User: Which surface of the Oxalobacteraceae BPSL0067 family protein does this nanobody cover?

Target: MPYTAKKNFTEQAKIFGNGQCVALVRELTGAPASSTWREGDKLVDLLEINAPIAAGTAIATFFDGRYPNWPHGNHAAIFLRWVSNGIEVFHQWKGKAPHRRVLYFGRSQAQTFLRAEHYSVVK

Starting nanobody: QLQLVESGGGLVQAGGSMRLSCAASRNIDDMVAGWHRQAPGKQRELVAKIFFIFPKYADSVKGRFTISRDNTKNTVYLQMNSLKVEDTAVYYCAADDLNRGIEYWGQGTQVTVSS

Predicted starting complex, target first:
Amino acid sequence: MPYTAKKNFTEQAKIFGNGQCVALVRELTGAPASSTWREGDKLVDLLEINAPIAAGTAIATFFDGRYPNWPHGNHAAIFLRWVSNGIEVFHQWKGKAPHRRVLYFGRSQAQTFLRAEHYSVVK
Amino acid sequence: QLQLVESGGGLVQAGGSMRLSCAASRNIDDMVAGWHRQAPGKQRELVAKIFFIFPKYADSVKGRFTISRDNTKNTVYLQMNSLKVEDTAVYYCAADDLNRGIEYWGQGTQVTVSS
């Protein structure tokens, strides 16, 4: 089952937990520790079959079906909606308060965590 | 509300080309835009669809048809080349709003390919 945030979660101005991306996702969605996460549907596969995805769904980059504990290069966020050239997410990271951001498709030169095609639903 | 209006259909000889246009009444850039067709006595089938710059085509039209979009005009195009008699159908524009789970359809435009 996907982990889904409660309504109006983007109106909160506070920093979540220790300020890292996983802390925001866990606090808003109730998802367990990221060491237990498994890769659900890839967002590009959902798009391929026109399958809906709920606003508030926890998403992340995965390596071999698992969320790695790397110092950088991996990321977790809350899916908000499809936009014209990617997805809009709600996230934070150390040193950056919670905010909305567009992650783009088709940016082959961008790092993995900035590219929408590398995200999957957390399950 | 969203309205989709197809244009550009008509009669064309086999081997010829035709371009269909689909004008949307508002921005559909965040939707999956597509073309479907229904030939007499057949079920409606997907011809092509596009999200952002990523098209997908039915096998029967690959290499002959090209879907594209102009976001500044809220318009989706289907360029049809090397037309065959079996391409004769009513062509429908569709927009699939995955954020809301709503599918929008146009009224259709007739394409007739004569031998």
């Amino acid at each position: 089952m996907p982990y889904t945030a409660k309504k109006n979660f983007t109106e909160q101005a506070k920093i979540f937990g220790n300020g890292q991306c996983v802390a925001l996702v866990r606090e808003l969605t109730g998802a367990p520790a990221s060491s237990t996460w498994r890769e659900g549907d890839k967002l590009v596969d959902l798009l391929e079959i026109n399958a809906p995805i709920a606003a508030g769904t926890a998403i992340a980059t995965f390596f071999d079906g698992r969320y790695p504990n790397w110092p950088h290069g991996n990321h977790a966020a809350i899916f908000l909606r499809w936009v014209s050239n990617g997805i809009e997410v709600f996230h934070q990271w150390k040193g950056k308060a919670p905010h909305r951001r567009v992650l783009y498709f088709g940016r082959s030169q961008a790092q993995t965590f900035l590219r929408a095609e590398h995200y999957s639903v957390v399950k | 509300q969203l309205q989709l209006v197809e244009s550009g259909g008509g009669l064309v000889q086999a081997g010829g080309s035709m371009r269909l246009s689909c004008a949307a009444s508002r921005n559909i850039d965040d939707m999956v835009a597509g073309w479907h067709r229904q030939a007499p006595g057949k079920q409606r089938e997907l011809v092509a669809k596009i999200f952002f710059i990523f098209p997908k085509y039915a096998d029967s039209v690959k290499g002959r048809f090209t879907i594209s979009r102009d976001n500044t005009k809220n318009t989706v195009y289907l360029q049809m080349n090397s037309l065959k008699v079996e391409d004769t159908a009513v062509y429908y524009c569709a927009a699939d709003d995955l954020n809301r789970g709503i599918e929008y359809w146009g009224q259709g435009t007739q394409v007739t390919v004569s031998s």

Advisor: It covers a patch formed by the target's helical Leu47 and Glu48, the strand from Arg81 to Val83, and loop residues Asn50, Ser84, Asn85 and Phe105. Numbering is sequential along each chain, not by an antibody scheme. All structures and binding effects here are computed, and only experiments could confirm them. Each trial is compared with the parent, the best design so far.

User: What does Asp29Leu do in the nanobody's CDR1?

Advisor: It ranks worse, so Asp29 stays. Either side chain rests against target Ser84, and that small polar neighbor may suit a carboxylate better than a hydrocarbon.

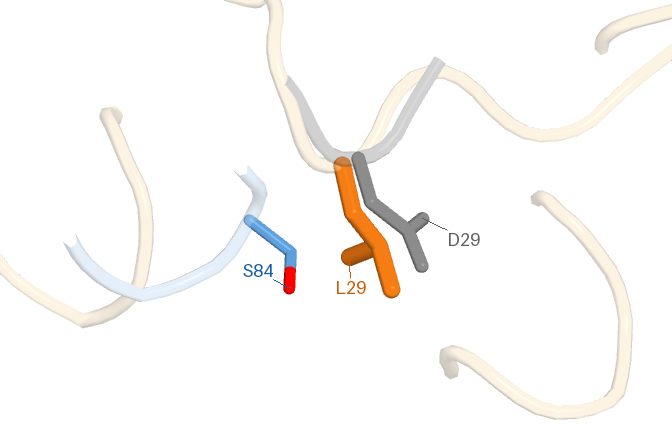
Asp29Leu beside target Ser84, with the old side chain gray, the new one orange and the target blue. Only one of the repeated predictions is pictured each time, with dashes for its possible hydrogen bonds; a bond that most other predictions lack is treated as absent in the text.

User: What about Phe52Leu in CDR2?

Advisor: Predicted binding is weaker, and the mutation is dropped. Leucine touches target Asn85 and Phe105 just as phenylalanine does, so the contacts alone don't explain the loss.

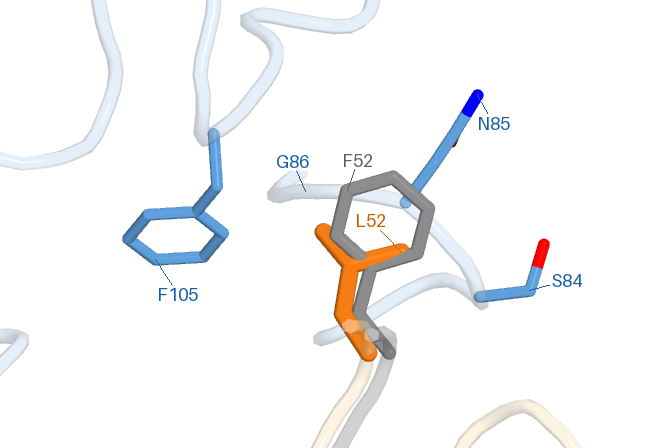
Phe52Leu with target Ser84, Asn85, Gly86 and Phe105.

User: And Phe52Tyr?

Advisor: This ranks better and becomes the parent. The ring still lies against target Asn85 and Phe105. Its added hydroxyl may suit the polar loop around that asparagine, although no new hydrogen bond appears.

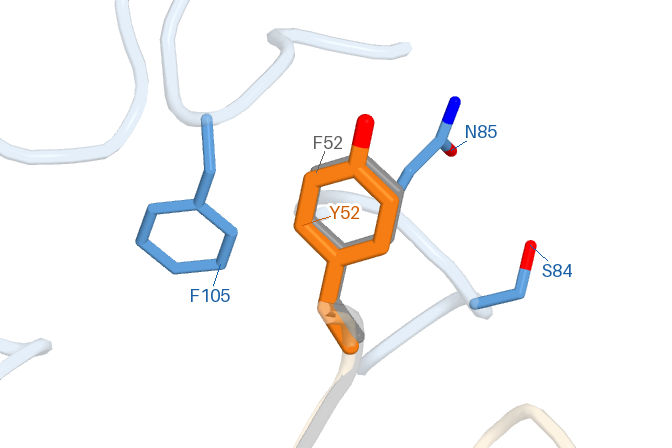
Phe52Tyr with target Ser84, Asn85 and Phe105.

User: How does Asp30Ser fare in CDR1?

Advisor: Predicted binding is about the same, so Asp30 remains. Serine keeps the contact with target Val83, while the binder's Tyr52 gains one with target Ser84. The negative charge here seems dispensable.

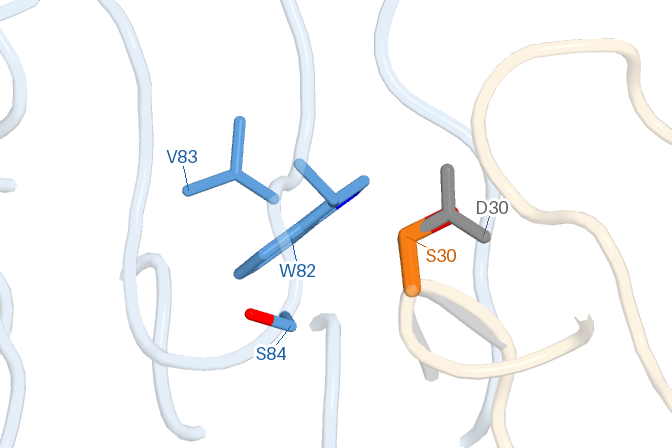
Asp30Ser near target Trp82, Val83 and Ser84.

User: What happens with Asn99Asp in CDR3?

Advisor: It ranks far worse and is discarded. Asparagine lies against target Arg81 and Trp82 and hydrogen-bonds to the latter's backbone, whereas the variant cannot be placed reliably on the target. A plausible cause is that aspartate lacks the amide's hydrogen-bond donor, a loss the nearby arginine apparently cannot offset.

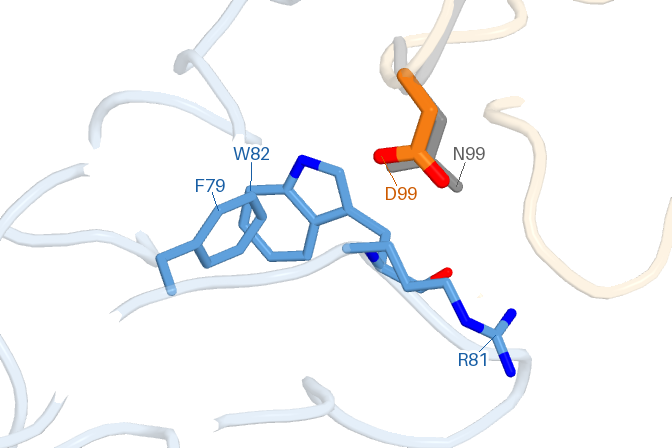
Asn99Asp laid onto the parent's pose, with target Phe79, Arg81 and Trp82.

User: What is the effect of Phe54Ile in CDR2?

Advisor: It is predicted to impair binding, so Phe54 stays. The ring meets target Phe105, but isoleucine makes no lasting contact. Its shorter, branched side chain probably lacks the reach.

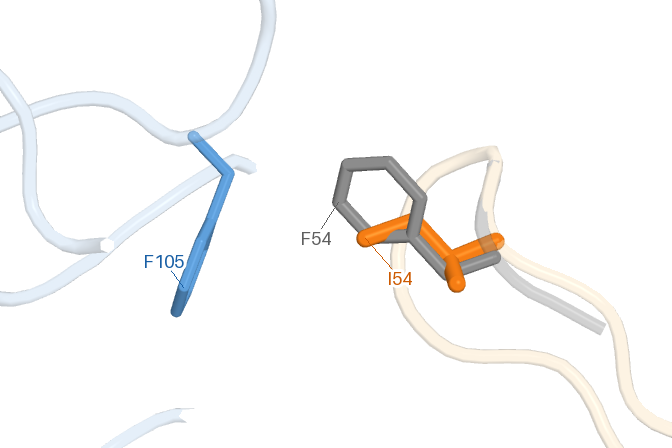
Phe54Ile with target Phe105.

User: How about Phe51Tyr, in the same loop?

Advisor: The change is computed to be roughly neutral and is not kept. Phenylalanine nestles against target Leu47, Trp82 and Phe105. Tyrosine gives up the tryptophan contact but hydrogen-bonds to the backbone of target Val83 and Gly86. Those bonds may only repay the lost packing and the cost of taking a hydroxyl out of water.

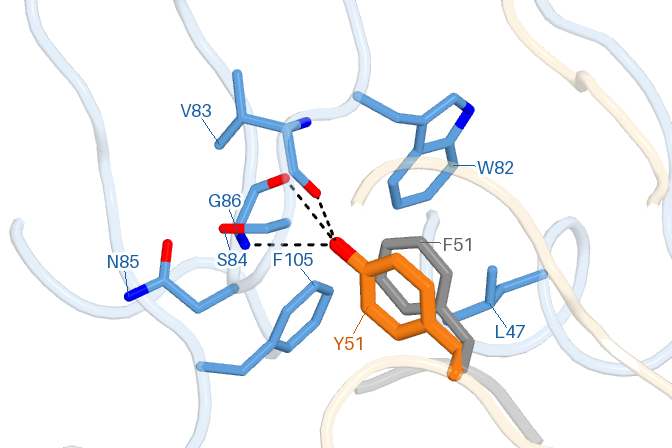
Phe51Tyr among target Leu47, Trp82, Val83, Gly86 and Phe105.

User: What does Tyr52Pro do?

Advisor: It ranks worse, leaving tyrosine in place. Proline still touches target Asn85 but no longer reaches Phe105. It offers no polar group in exchange, and its constrained backbone may also strain CDR2.

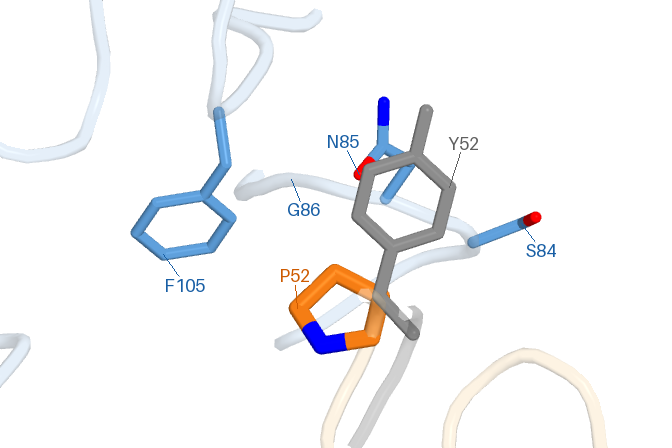
Tyr52Pro with target Ser84, Asn85, Gly86 and Phe105.

User: And Phe51Leu?

Advisor: Predicted binding is far weaker, so the parent stands. Leucine touches target Leu47 and Glu48, losing Trp82 and Phe105. The binder's Tyr52 picks up target Leu47 and Trp82, while binder Val32 leaves target Asn50. The interface seems to rearrange around the missing ring without making up for it.

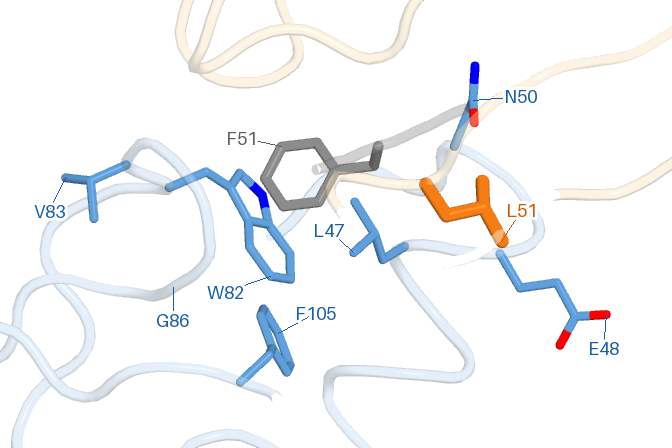
Phe51Leu among target Leu47, Glu48, Asn50, Trp82 and Phe105.

User: What comes of Lys49Glu in CDR2?

Advisor: It is computed to be highly unfavorable and is dropped. Lysine hydrogen-bonds to target Asn50 and the backbone of Glu48, while the variant has no dependable bound structure. Glutamate cannot donate those bonds, and its charge may also repel target Glu48.

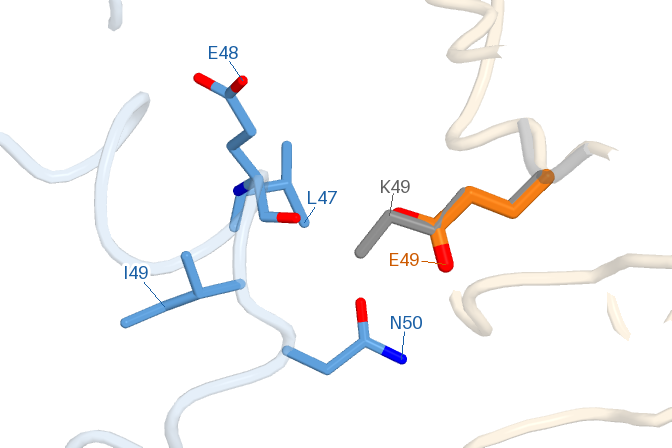
Lys49Glu laid onto the parent's pose, with target Leu47, Glu48, Ile49 and Asn50.

User: How does Phe54Met compare with the parent?

Advisor: It ranks about level, and Phe54 is retained. Methionine preserves the contact with target Phe105, though binder Val32 loses target Asn50. Set beside isoleucine, this suggests that nonpolar reach matters more here than aromaticity.

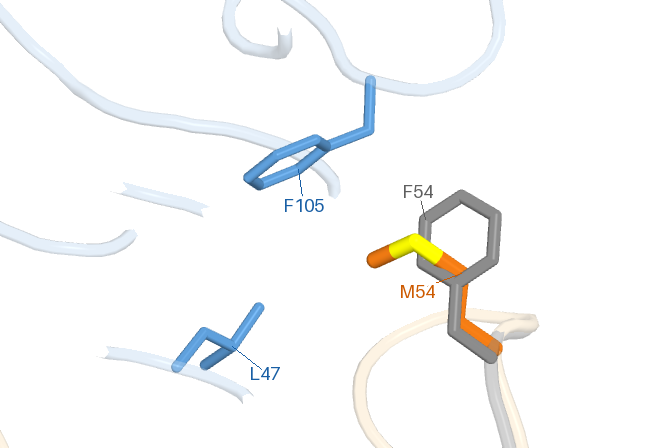
Phe54Met with target Leu47 and Phe105.

User: What about Phe51Ile?

Advisor: This ranks far worse and is set aside. Like leucine, isoleucine keeps target Leu47 but trades Trp82 and Phe105 for Glu48. Binder Val32 and Asp96 also stop packing against target Asn50, and binder Phe54 parts from target Phe105. A flat ring at position 51 may help seat the surrounding interface.

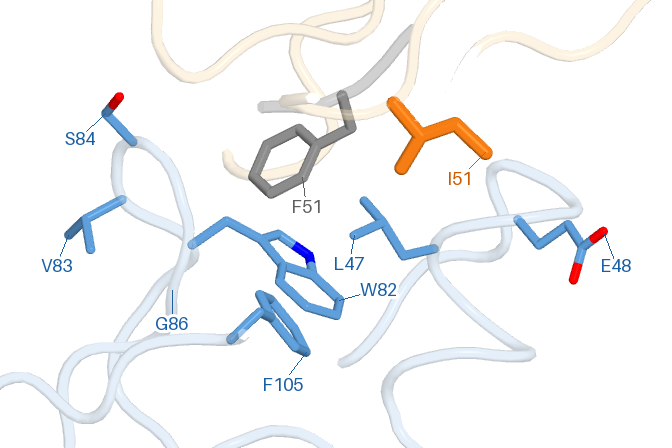
Phe51Ile among target Leu47, Glu48, Trp82 and Phe105.

User: What does Gly101Lys do in CDR3?

Advisor: Predicted binding is stronger, so Lys101 joins Tyr52 in the parent. Glycine has no persistent partner, whereas lysine reaches target Pro52. That added contact plausibly helps, even though binder Asp96 no longer packs against target Asn50.

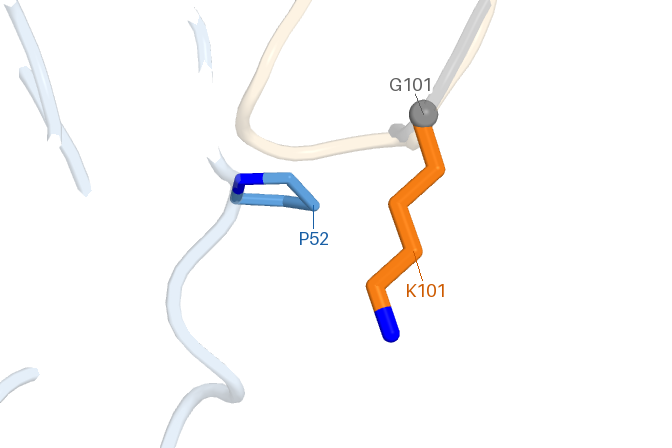
Gly101Lys beside target Pro52.

User: And Lys101Leu?

Advisor: It ranks worse, so lysine stays. Both side chains touch target Pro52, leaving the difference unexplained by contacts. Lysine's charged tip may be better suited to a partly water-exposed spot.

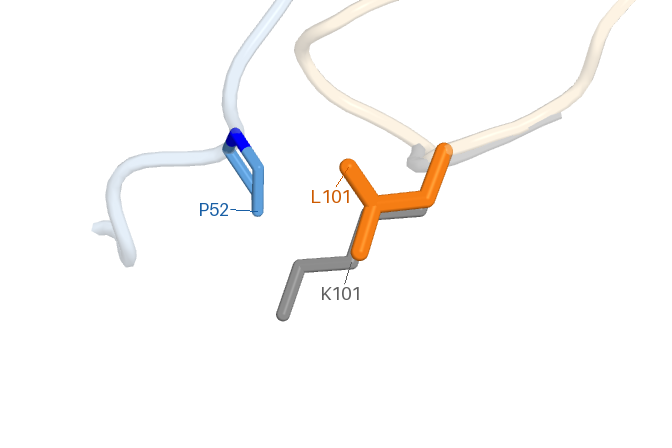
Lys101Leu beside target Pro52.

User: How does Glu103Ile fare, further along CDR3?

Advisor: Predicted binding is essentially unchanged, and Glu103 remains. Neither side chain holds a contact with the target. Binder Asp96 regains its packing against target Asn50, with no evident benefit.

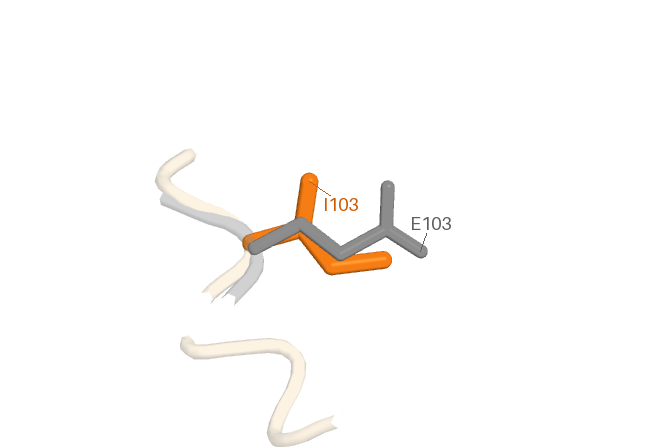
Glu103Ile, with no target residue close enough to draw.

User: What happens with Tyr52Leu?

Advisor: It is predicted to impair binding severely and is rejected. Target Asn85 and Phe105 remain in contact, so no lost partner accounts for it. Leucine has now fared poorly here in two backgrounds, perhaps because its branched, nonpolar shape fits badly beside the asparagine.

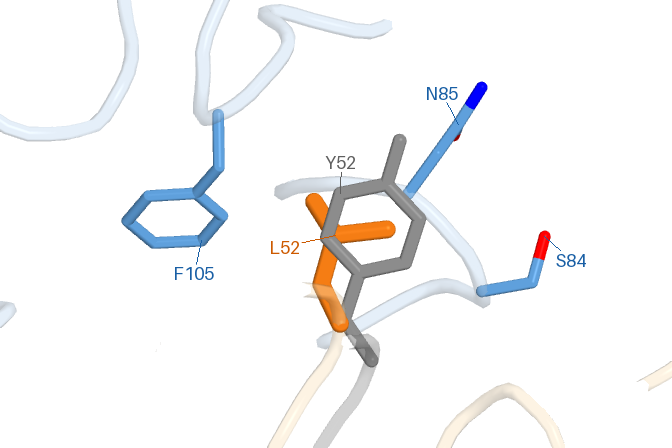
Tyr52Leu with target Ser84, Asn85 and Phe105.

User: What about Phe51Val?

Advisor: Valine ranks far worse, and Phe51 stays. In this parent the ring rests on target Leu47 and Phe105, while the variant yields no trustworthy arrangement of the complex. Valine is probably too small to bridge those residues.

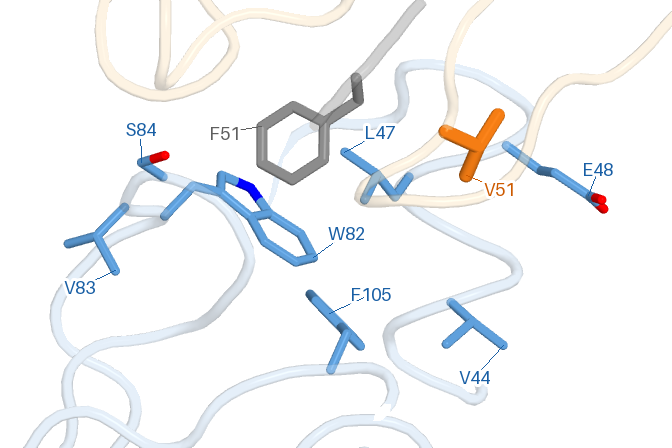
Phe51Val among target Val44, Leu47, Glu48, Trp82 and Phe105.

User: What does Tyr52Ser do?

Advisor: It is predicted to improve binding and is carried forward with Lys101. Serine loses target Phe105 but stays against Asn85 and now hydrogen-bonds to it. Binder Ile53 gains target Phe105, and binder Phe54 gains target Val44 and Leu47, while binder Lys56 stops packing against target Glu48. A small polar residue may satisfy the asparagine while letting its nonpolar neighbors settle closer.

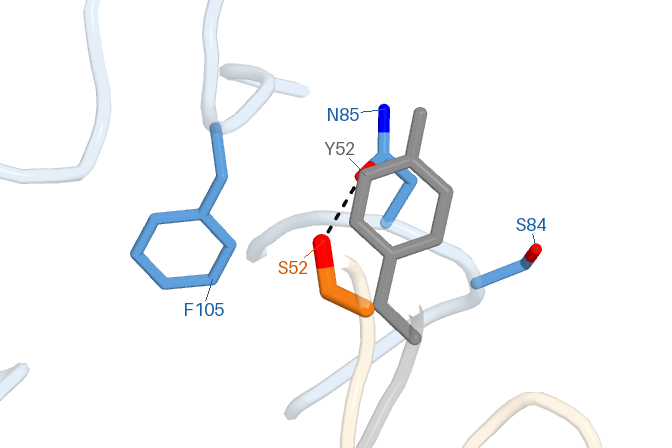
Tyr52Ser with target Ser84, Asn85 and Phe105.

User: How does Phe51Leu fare in this parent?

Advisor: Predicted binding is far weaker, so Phe51 is kept. Leucine again touches target Leu47 and Glu48 while losing Trp82 and Phe105. The preference for a ring seems to hold with either tyrosine or serine next door.

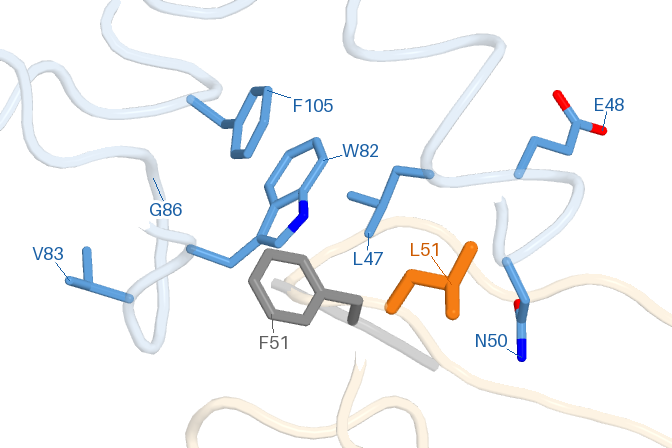
Phe51Leu among target Leu47, Glu48, Trp82, Val83 and Phe105.

User: Which design ranks best overall?

Advisor: The one carrying Phe52Ser+Gly101Lys. It ranks far better than the starting nanobody, and its interface is predicted with confidence.

Final nanobody: QLQLVESGGGLVQAGGSMRLSCAASRNIDDMVAGWHRQAPGKQRELVAKIFSIFPKYADSVKGRFTISRDNTKNTVYLQMNSLKVEDTAVYYCAADDLNRKIEYWGQGTQVTVSS

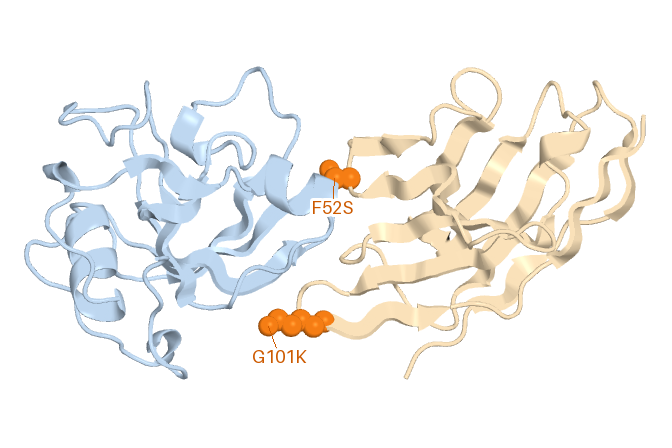
The final complex, with the target pale blue, the binder pale orange and the side chains from Phe52Ser+Gly101Lys as orange spheres.

User: What does this target want from a binder?

Advisor: The predictions favor an aromatic ring at binder position 51, against target Leu47, Trp82 and Phe105, with phenylalanine and tyrosine about equal. Binder position 54 suits a long nonpolar side chain, either phenylalanine or methionine, that reaches target Phe105.

Around that hydrophobic center, they favor hydrogen-bond donors: binder Lys49 for target Asn50 and the Glu48 backbone, and binder Asn99 for the target's Trp82 backbone. At binder position 52, serine ranks best, bonding to target Asn85, with tyrosine next. At 101, lysine against target Pro52 is preferred to glycine or leucine. Binder positions 30 and 103 each tolerate the one substitution tried.

The changes to avoid most in the binder are aliphatic residues at 51, acidic ones at 49 or 99, and leucine at 52. Proline at 52, isoleucine at 54 and leucine at 29 are also computed to be unfavorable.